# Mutating a nanobody against the thioesterase YigI

The target is the medium/long-chain acyl-CoA thioesterase YigI from Mycobacteriaceae.

Target sequence: MTAPQSIRELFDQLGLQEVPSPDDTLTMEMPVDERVVNTAGGLQGGLIATMADVAAGQLAARSTAFGNAIATTDLFIRYLRPIKIGPARAVAAILRTGRRSVVVQVDIYRGNDDQLAATATVNFAAIDPPA

Starting nanobody, numbered sequentially along the chain: QVQLQESGGGLVQPGGSLTLSCAASGYTKSISEMGWFRQAPGKENEGVAAIIIVSDGTTYADSVKGRFTISRDNAKDTVYLRMNSLKPEDTAIYYCASRDFYSYGYNAFSYWGQGTQVTVSS

Modelled complex:
């Protein structure tokens, strides 16, 4: 296995990928294997938060006019159940679009029984291009 | 490391049609969205059309809706902009741009082609 040269390669190696999703939502999936679990066998919490930020950010970027630059300003996540059997499935939906902000809800489900395992709210600011 | 190359620009009469192509190369697996932007003389760059690679979902600027169509070839990393009913106001340099899937905390259209000139003259 080759060390990744970028964040893009790291996430590709982890299998984090977008899958088809209903209108106005965005869905990301990530497999759960021995490389990414904690000592209790559940998907590591920081990676769950990463899924939430990625899914929300992709959707937020698409919701602004022709992809003005955006940046995450905060992420609040609540972990509800362990994800021991993948794929983990993050579903993002816009809660609010303002002039310079986007608020996204992300619900993360587990693969064995499709129960809600985590829920997050992620906020983004629109950033003007540099001068 | 994505490279984008536009083609298909030229001179047309008002009411005419052109199709622009943009070929992507390099690490194209990471591309989540491709789009067309344009810059007319003395004006700021503006978005024209964009397509989401996973879903083929499209977005258009109000000024081109109904006249322009963005599409892509699933077998190739190529995006097209079909421009119909062209007006003198559409005269600009047209740029292809792409947005990566995996840019976190900051996400913008980061890769740009060299541009192709479209001139609509009466």
């Amino acid at each position: 296995m080759t060390a990744p040269q970028s964040i893009r390669e790291l996430f590709d190696q982890l299998g984090l990928q977008e899958v088809p999703s209903p209108d106005d939502t965005l869905t990301m999936e990530m497999p759960v294997d021995e490389r990414v679990v904690n000592t209790a066998g559940g998907l590591q919490g920081g990676l769950i938060a990463t899924m939430a930020d990625v899914a929300a950010g992709q959707l937020a970027a698409r919701s602004t006019a022709f992809g003005n630059a955006i940046a995450t300003t905060d992420l609040f996540i609540r972990y509800l159940r362990p994800i021991k059997i993948g794929p983990a499935r993050a579903v993002a939906a816009i809660l609010r679009t303002g002039r310079r902000s986007v608020v996204v809800q992300v619900d993360i489900y587990r693969g064995n029984d499709d129960q809600l395992a985590a829920t997050a709210t992620v906020n983004f600011a629109a950033i003007d291009p540099p001068a | 490391q994505v490279q984008l190359q536009e083609s298909g620009g030229g001179l047309v009469q008002p009411g005419g049609s052109l199709t622009l192509s943009c070929a992507a190369s390099g690490y194209t697996k990471s591309i989540s969205e491709m789009g067309w932007f344009r810059q007319a003389p003395g004006k700021e760059n503006e978005g024209v059309a964009a397509i989401i690679i996973v879903s083929d979902g499209t977005t258009y600027a109000d000024s081109v809706k109904g006249r322009f169509t963005i599409s892509r070839d699933n077998a190739k990393d190529t995006v097209y902009l079909r421009m119909n009913s062209l007006k003198p106001e559409d005269t600009a340099i047209y740029y292809c741009a792409s947005r990566d899937f995996y840019s976190y905390g900051y996400n913008a259209f980061s890769y740009w082609g060299q541009g192709t000139q479209v001139t609509v003259s009466s």

The structures and outcomes described here come from computation, and none has been measured.

Step 1. Predicted affinity after T59V and Y104W stands about level with that of the starting design, so both are dropped. In CDR3, W104 leaves the target's I7 to lie against D53, V54, G57, Q58 and I70. Meanwhile the binder's F101 loses the target's E18 and Q58, which may cancel any gain. V59 touches the target's F66 just as threonine does.

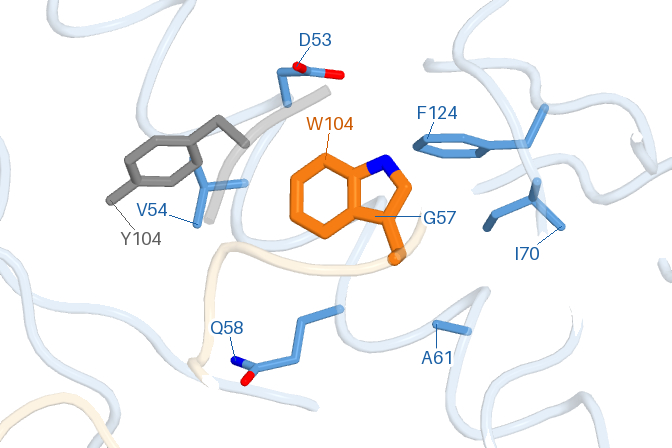
Y104W near target D53, V54, Q58 and I70, with the old binder overlaid on the new pose, the old side chain gray, the new one orange and the target blue. Throughout, dashed lines are the polar contacts of just the one model drawn; a bond that most other predictions lack is treated as absent in the text.

Step 2. G105Y and Y111F neither help nor hurt modelled binding appreciably, and are set aside. Y105 reaches the target's A69, I127 and P130, but the binder's Y106 gives up A69 and I127, so one ring largely replaces another. F111 leans a little more on the target's R8.

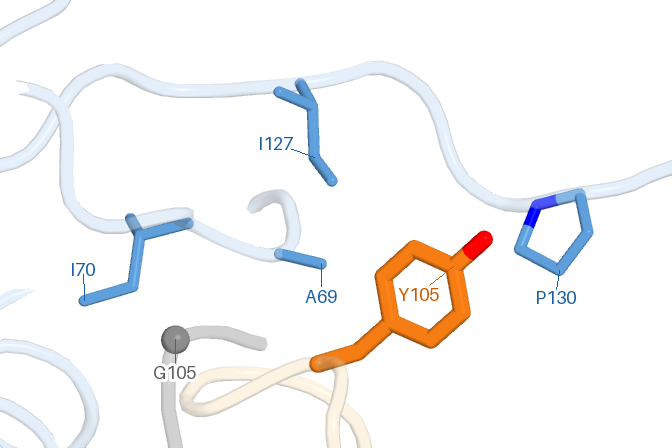
G105Y near target A69, I127 and P130, with the old binder overlaid on the new pose.

Step 3. Within the binder, F101L and S110D increase predicted affinity, and this becomes the working design. The smaller leucine keeps the target's E18 and M28 and trades Q58 for Q17. Nearby, the binder's Y102 meets the target's L16, and Y104 hydrogen-bonds to the target's D53. Leucine may let CDR3 settle better, though a contribution from D110, which has no lasting contact, cannot be excluded.

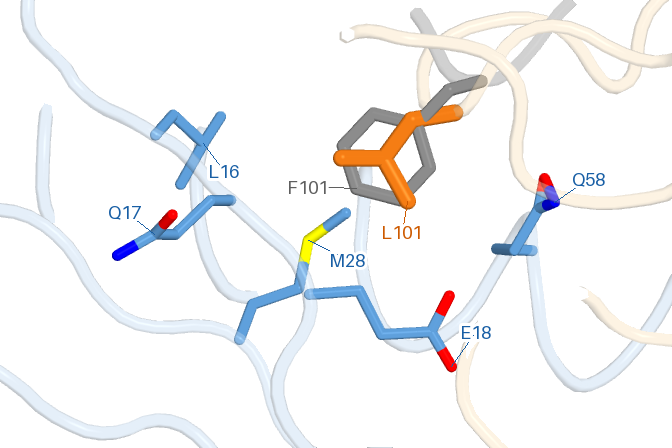
F101L among target Q17, E18, M28 and Q58.

Step 4. Expected affinity after E33R, I52V, L101F and A108G falls far below that of the working design, and all are discarded. The complex can no longer be placed reliably, so there are no new contacts to interpret. Possibly R33 repels the target's R62, while shortening the binder's I52 weakens its hold on that same arginine.

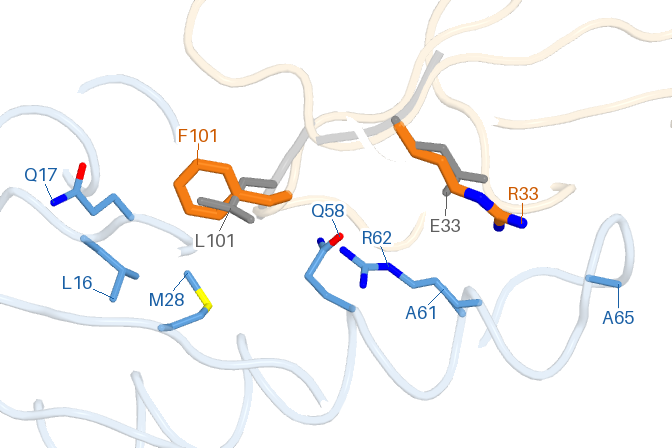
L101F and E33R with target M28, Q58 and R62.

Step 5. I53V, V54I, S103G and F109W together help predicted binding and are carried forward. In CDR2, I54 offers a larger nonpolar side chain to the target's E18, V19 and P20, which valine already touches. The other three make no sustained contact. Elsewhere, the binder's K29 gains a salt bridge to the target's D12, and A108 meets the target's A69. The benefit may be partly indirect.

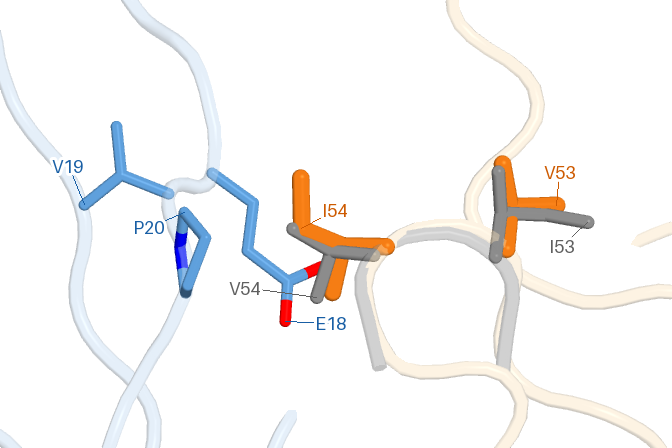
V54I and I53V with target E18, V19 and P20.

Step 6. Y102F and N107G decrease the binder's modelled affinity and are not kept. F102 adds the target's L16 and V54 to R8 and F11, G107 only grazes the target, and the binder's Y106 gains hydrogen bonds to the target's D53. However, the binder's S32, R99 and L101 lose their links to the target's Q58, A61 and M28, respectively. Those losses may outweigh the gains.

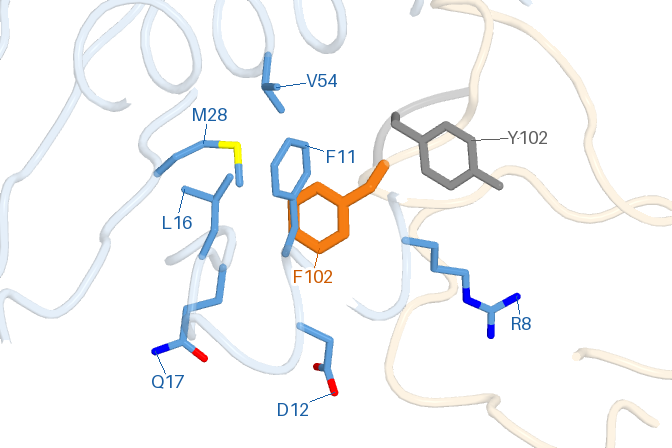
Y102F near target R8, F11, L16 and V54.

Step 7. With S30V and L101W, predicted affinity stands far below that of the working design, which is retained. Valine lacks the hydroxyl that lets serine hydrogen-bond to the target's R8. W101 leaves the target's E18 and M28 for I7 and F11, perhaps because it is too bulky for leucine's place. The nanobody shifts, and its Y27 and K29 lose the target's D12.

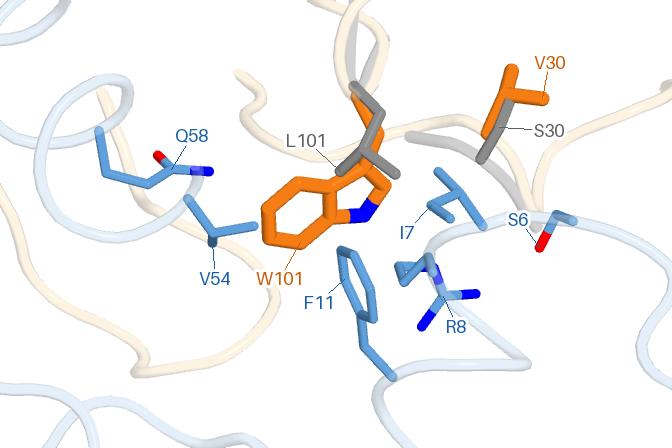
L101W and S30V near target I7, R8 and F11, with the old binder overlaid on the new pose.

Step 8. G105P and N107G help computed binding and join the working design. Where glycine only skims the target's A69 and I127, proline rests against them, and it may also stiffen CDR3. G107 makes little contact. The binder's Y104 gains the target's A71, and Y106 hydrogen-bonds to the backbone of the target's D53. Since N107G also appears in the unfavorable step 6, proline is the likelier contributor, though it is not tested alone.

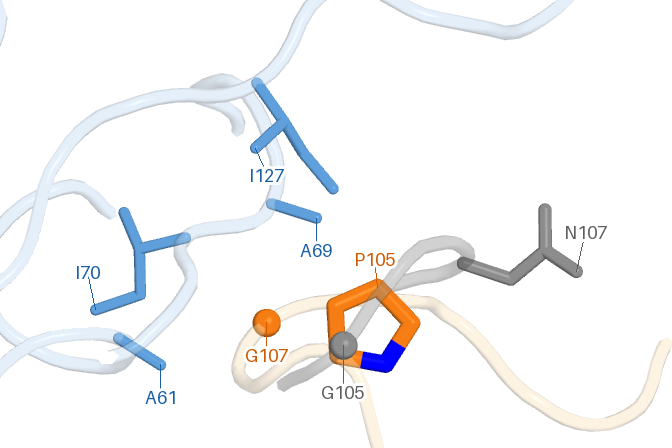
G105P and N107G with target A61, A69 and I127.

Step 9. L101W and W109Y lower the binder's predicted affinity and are dropped. This time W101 keeps the target's M28 and Q58, exchanging Q17 and E18 for F11, L16 and V54. The binder's Y102 loses its grip on L16, including a backbone hydrogen bond, suggesting that the big ring crowds its neighbor. Y109 loses tryptophan's faint contact with the target's A65.

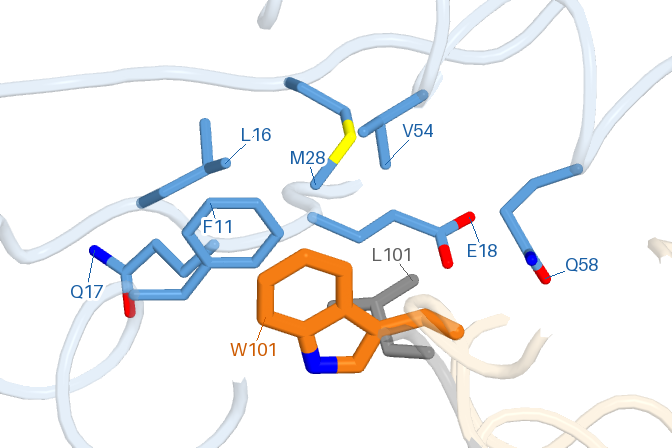
L101W among target F11, L16, M28, V54 and Q58.

Step 10. Modelled affinity after Y27F, I52V, D100L and G107Y lies far below that of the working design, so none survives. F27 cannot hydrogen-bond to the target's D12, L100 cannot form aspartate's salt bridge to the target's R8, and V52 scarcely reaches the target's R62. Y107 does settle against the target's G57, A61 and I70, but that apparently cannot repay the lost polar bonds and packing.

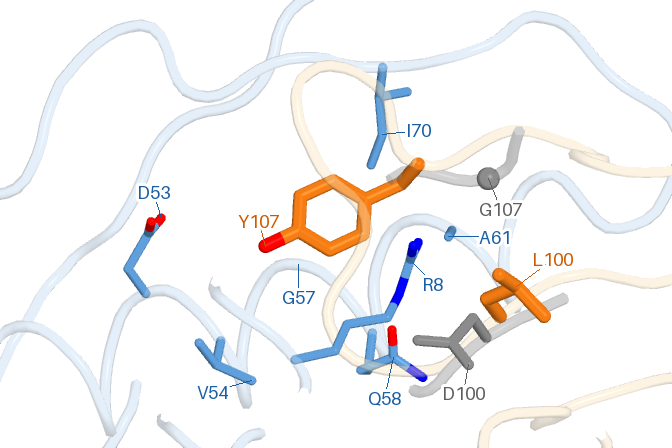
G107Y and D100L with target R8, G57, A61 and I70.

Step 11. Y27D, D100P, L101I and Y104F hurt expected binding and are discarded. D27 forms a salt bridge to the target's R8 but gives up the hydrogen bond to D12, while P100 loses aspartate's links to R8 and Q58. I101 loses the target's Q17, E18 and M28, and F104 keeps the target's A71. Proline's backbone constraint may pull this part of CDR3 out of position.

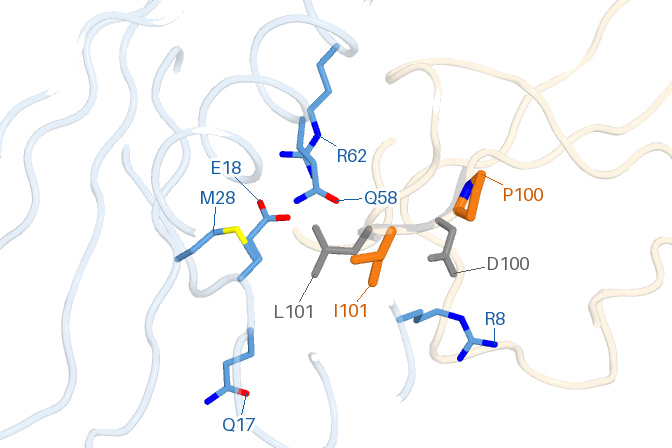
L101I and D100P with target R8, E18, M28 and Q58.

Step 12. D100E and Y102F leave predicted affinity essentially unaltered, and the working design stays. Glutamate keeps the charge but loses the salt bridge to the target's R8, so length seems to matter. F102 gives up the hydrogen bond to the backbone of the target's L16 while adding M28 and V54. Gains and losses may roughly balance.

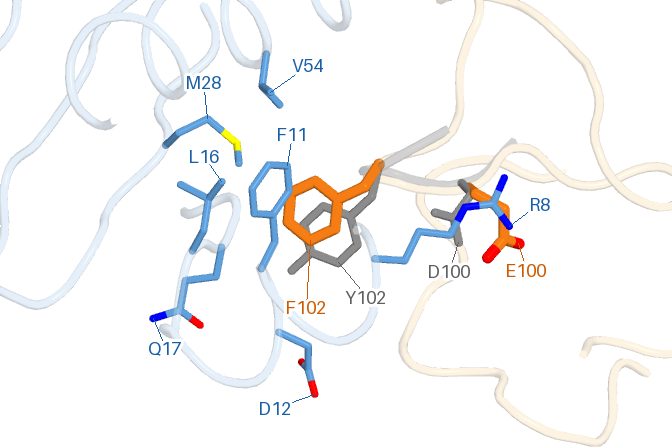
Y102F and D100E with target R8, F11, L16, M28 and V54.

Step 13. After I54V, L101I, G103S and D110N, computed affinity stands below that of the working design, and all are dropped. V54 keeps isoleucine's partners, I101 loses only the target's Q17, and S103 and N110 have no lasting contacts. The binder's E33 even gains a salt bridge to the target's R62. These modest changes do not clearly explain the decline.

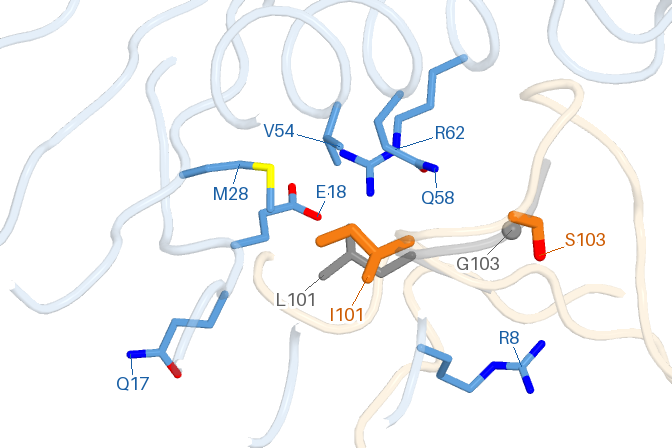
L101I and G103S with target Q17, E18, M28 and Q58.

Step 14. T59K and Y104R hurt modelled binding and are not adopted. K59 hydrogen-bonds to the backbone of the target's T64 and A65 and touches F66, while the binder's A50 loses F66. R104 trades the target's A71 for a salt bridge to D53. The new polar bonds may not cover the cost of stripping water from charged groups and losing existing packing.

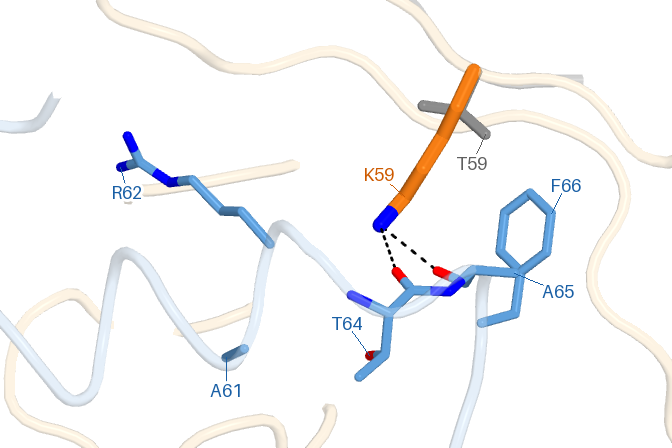
T59K beside target T64, A65 and F66.

Step 15. E33M, D56G, Y102F and A108V raise the binder's predicted affinity and are kept. F102 loses its hydrogen bond to the target's L16 but still touches R8, F11 and L16, and adds V54. The binder's Y106 gains the target's Q58, while P105 loses A69. M33 and V108 only brush the target, and G56 has no stable contact. Y102F has now accompanied a loss, a tie and a gain, so its companions probably matter, though the contacts do not show how.

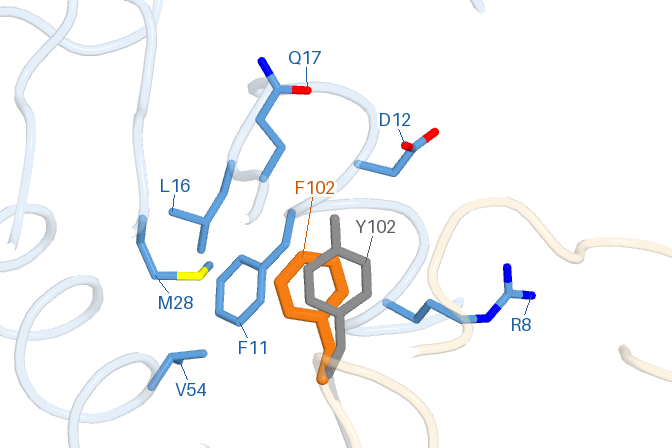
Y102F near target R8, F11, L16 and V54.

The step 15 design is the best overall, with a confidently modelled interface and predicted binding far better than at the start.

Final nanobody: QVQLQESGGGLVQPGGSLTLSCAASGYTKSISMMGWFRQAPGKENEGVAAIIVISGGTTYADSVKGRFTISRDNAKDTVYLRMNSLKPEDTAIYYCASRDLFGYPYGVWDYWGQGTQVTVSS

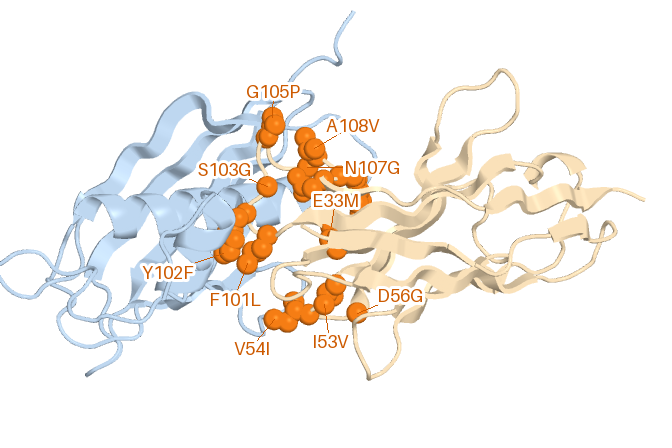
The whole final complex, with the target pale blue, the binder pale orange and side chains that differ from the start as orange spheres.

For this target, the predictions favor an interface led by CDR3. Leucine at 101 fits the target's Q17, E18, M28 and Q58, and an aromatic ring at 102 covers R8, F11, L16 and V54. The binder's Y106 hydrogen-bonds to the target's D53 and I70 while lying against V54, G57, Q58 and F124. Beside it, Y104 and a compact proline at 105 cover the target's A71 and I127.

Around that core, the favored binder holds the target's D12 with a hydroxyl at 27 and a positive charge at 29. Its isoleucines at 52 and 54 rest on the target's R62 and E18 to P20, respectively. The binder's F37 and A50 meet the target's F66, while R99 and W109 hydrogen-bond to the backbone around A65.

The predictions argue against tryptophan or isoleucine at 101, valine at 52, leucine or proline at 100, and removing the hydrogen bond to the target's D12. Added positive charge at 33, 59 or 104 also appears only in less favored designs. Because mutations always come in groups, these preferences remain inferences.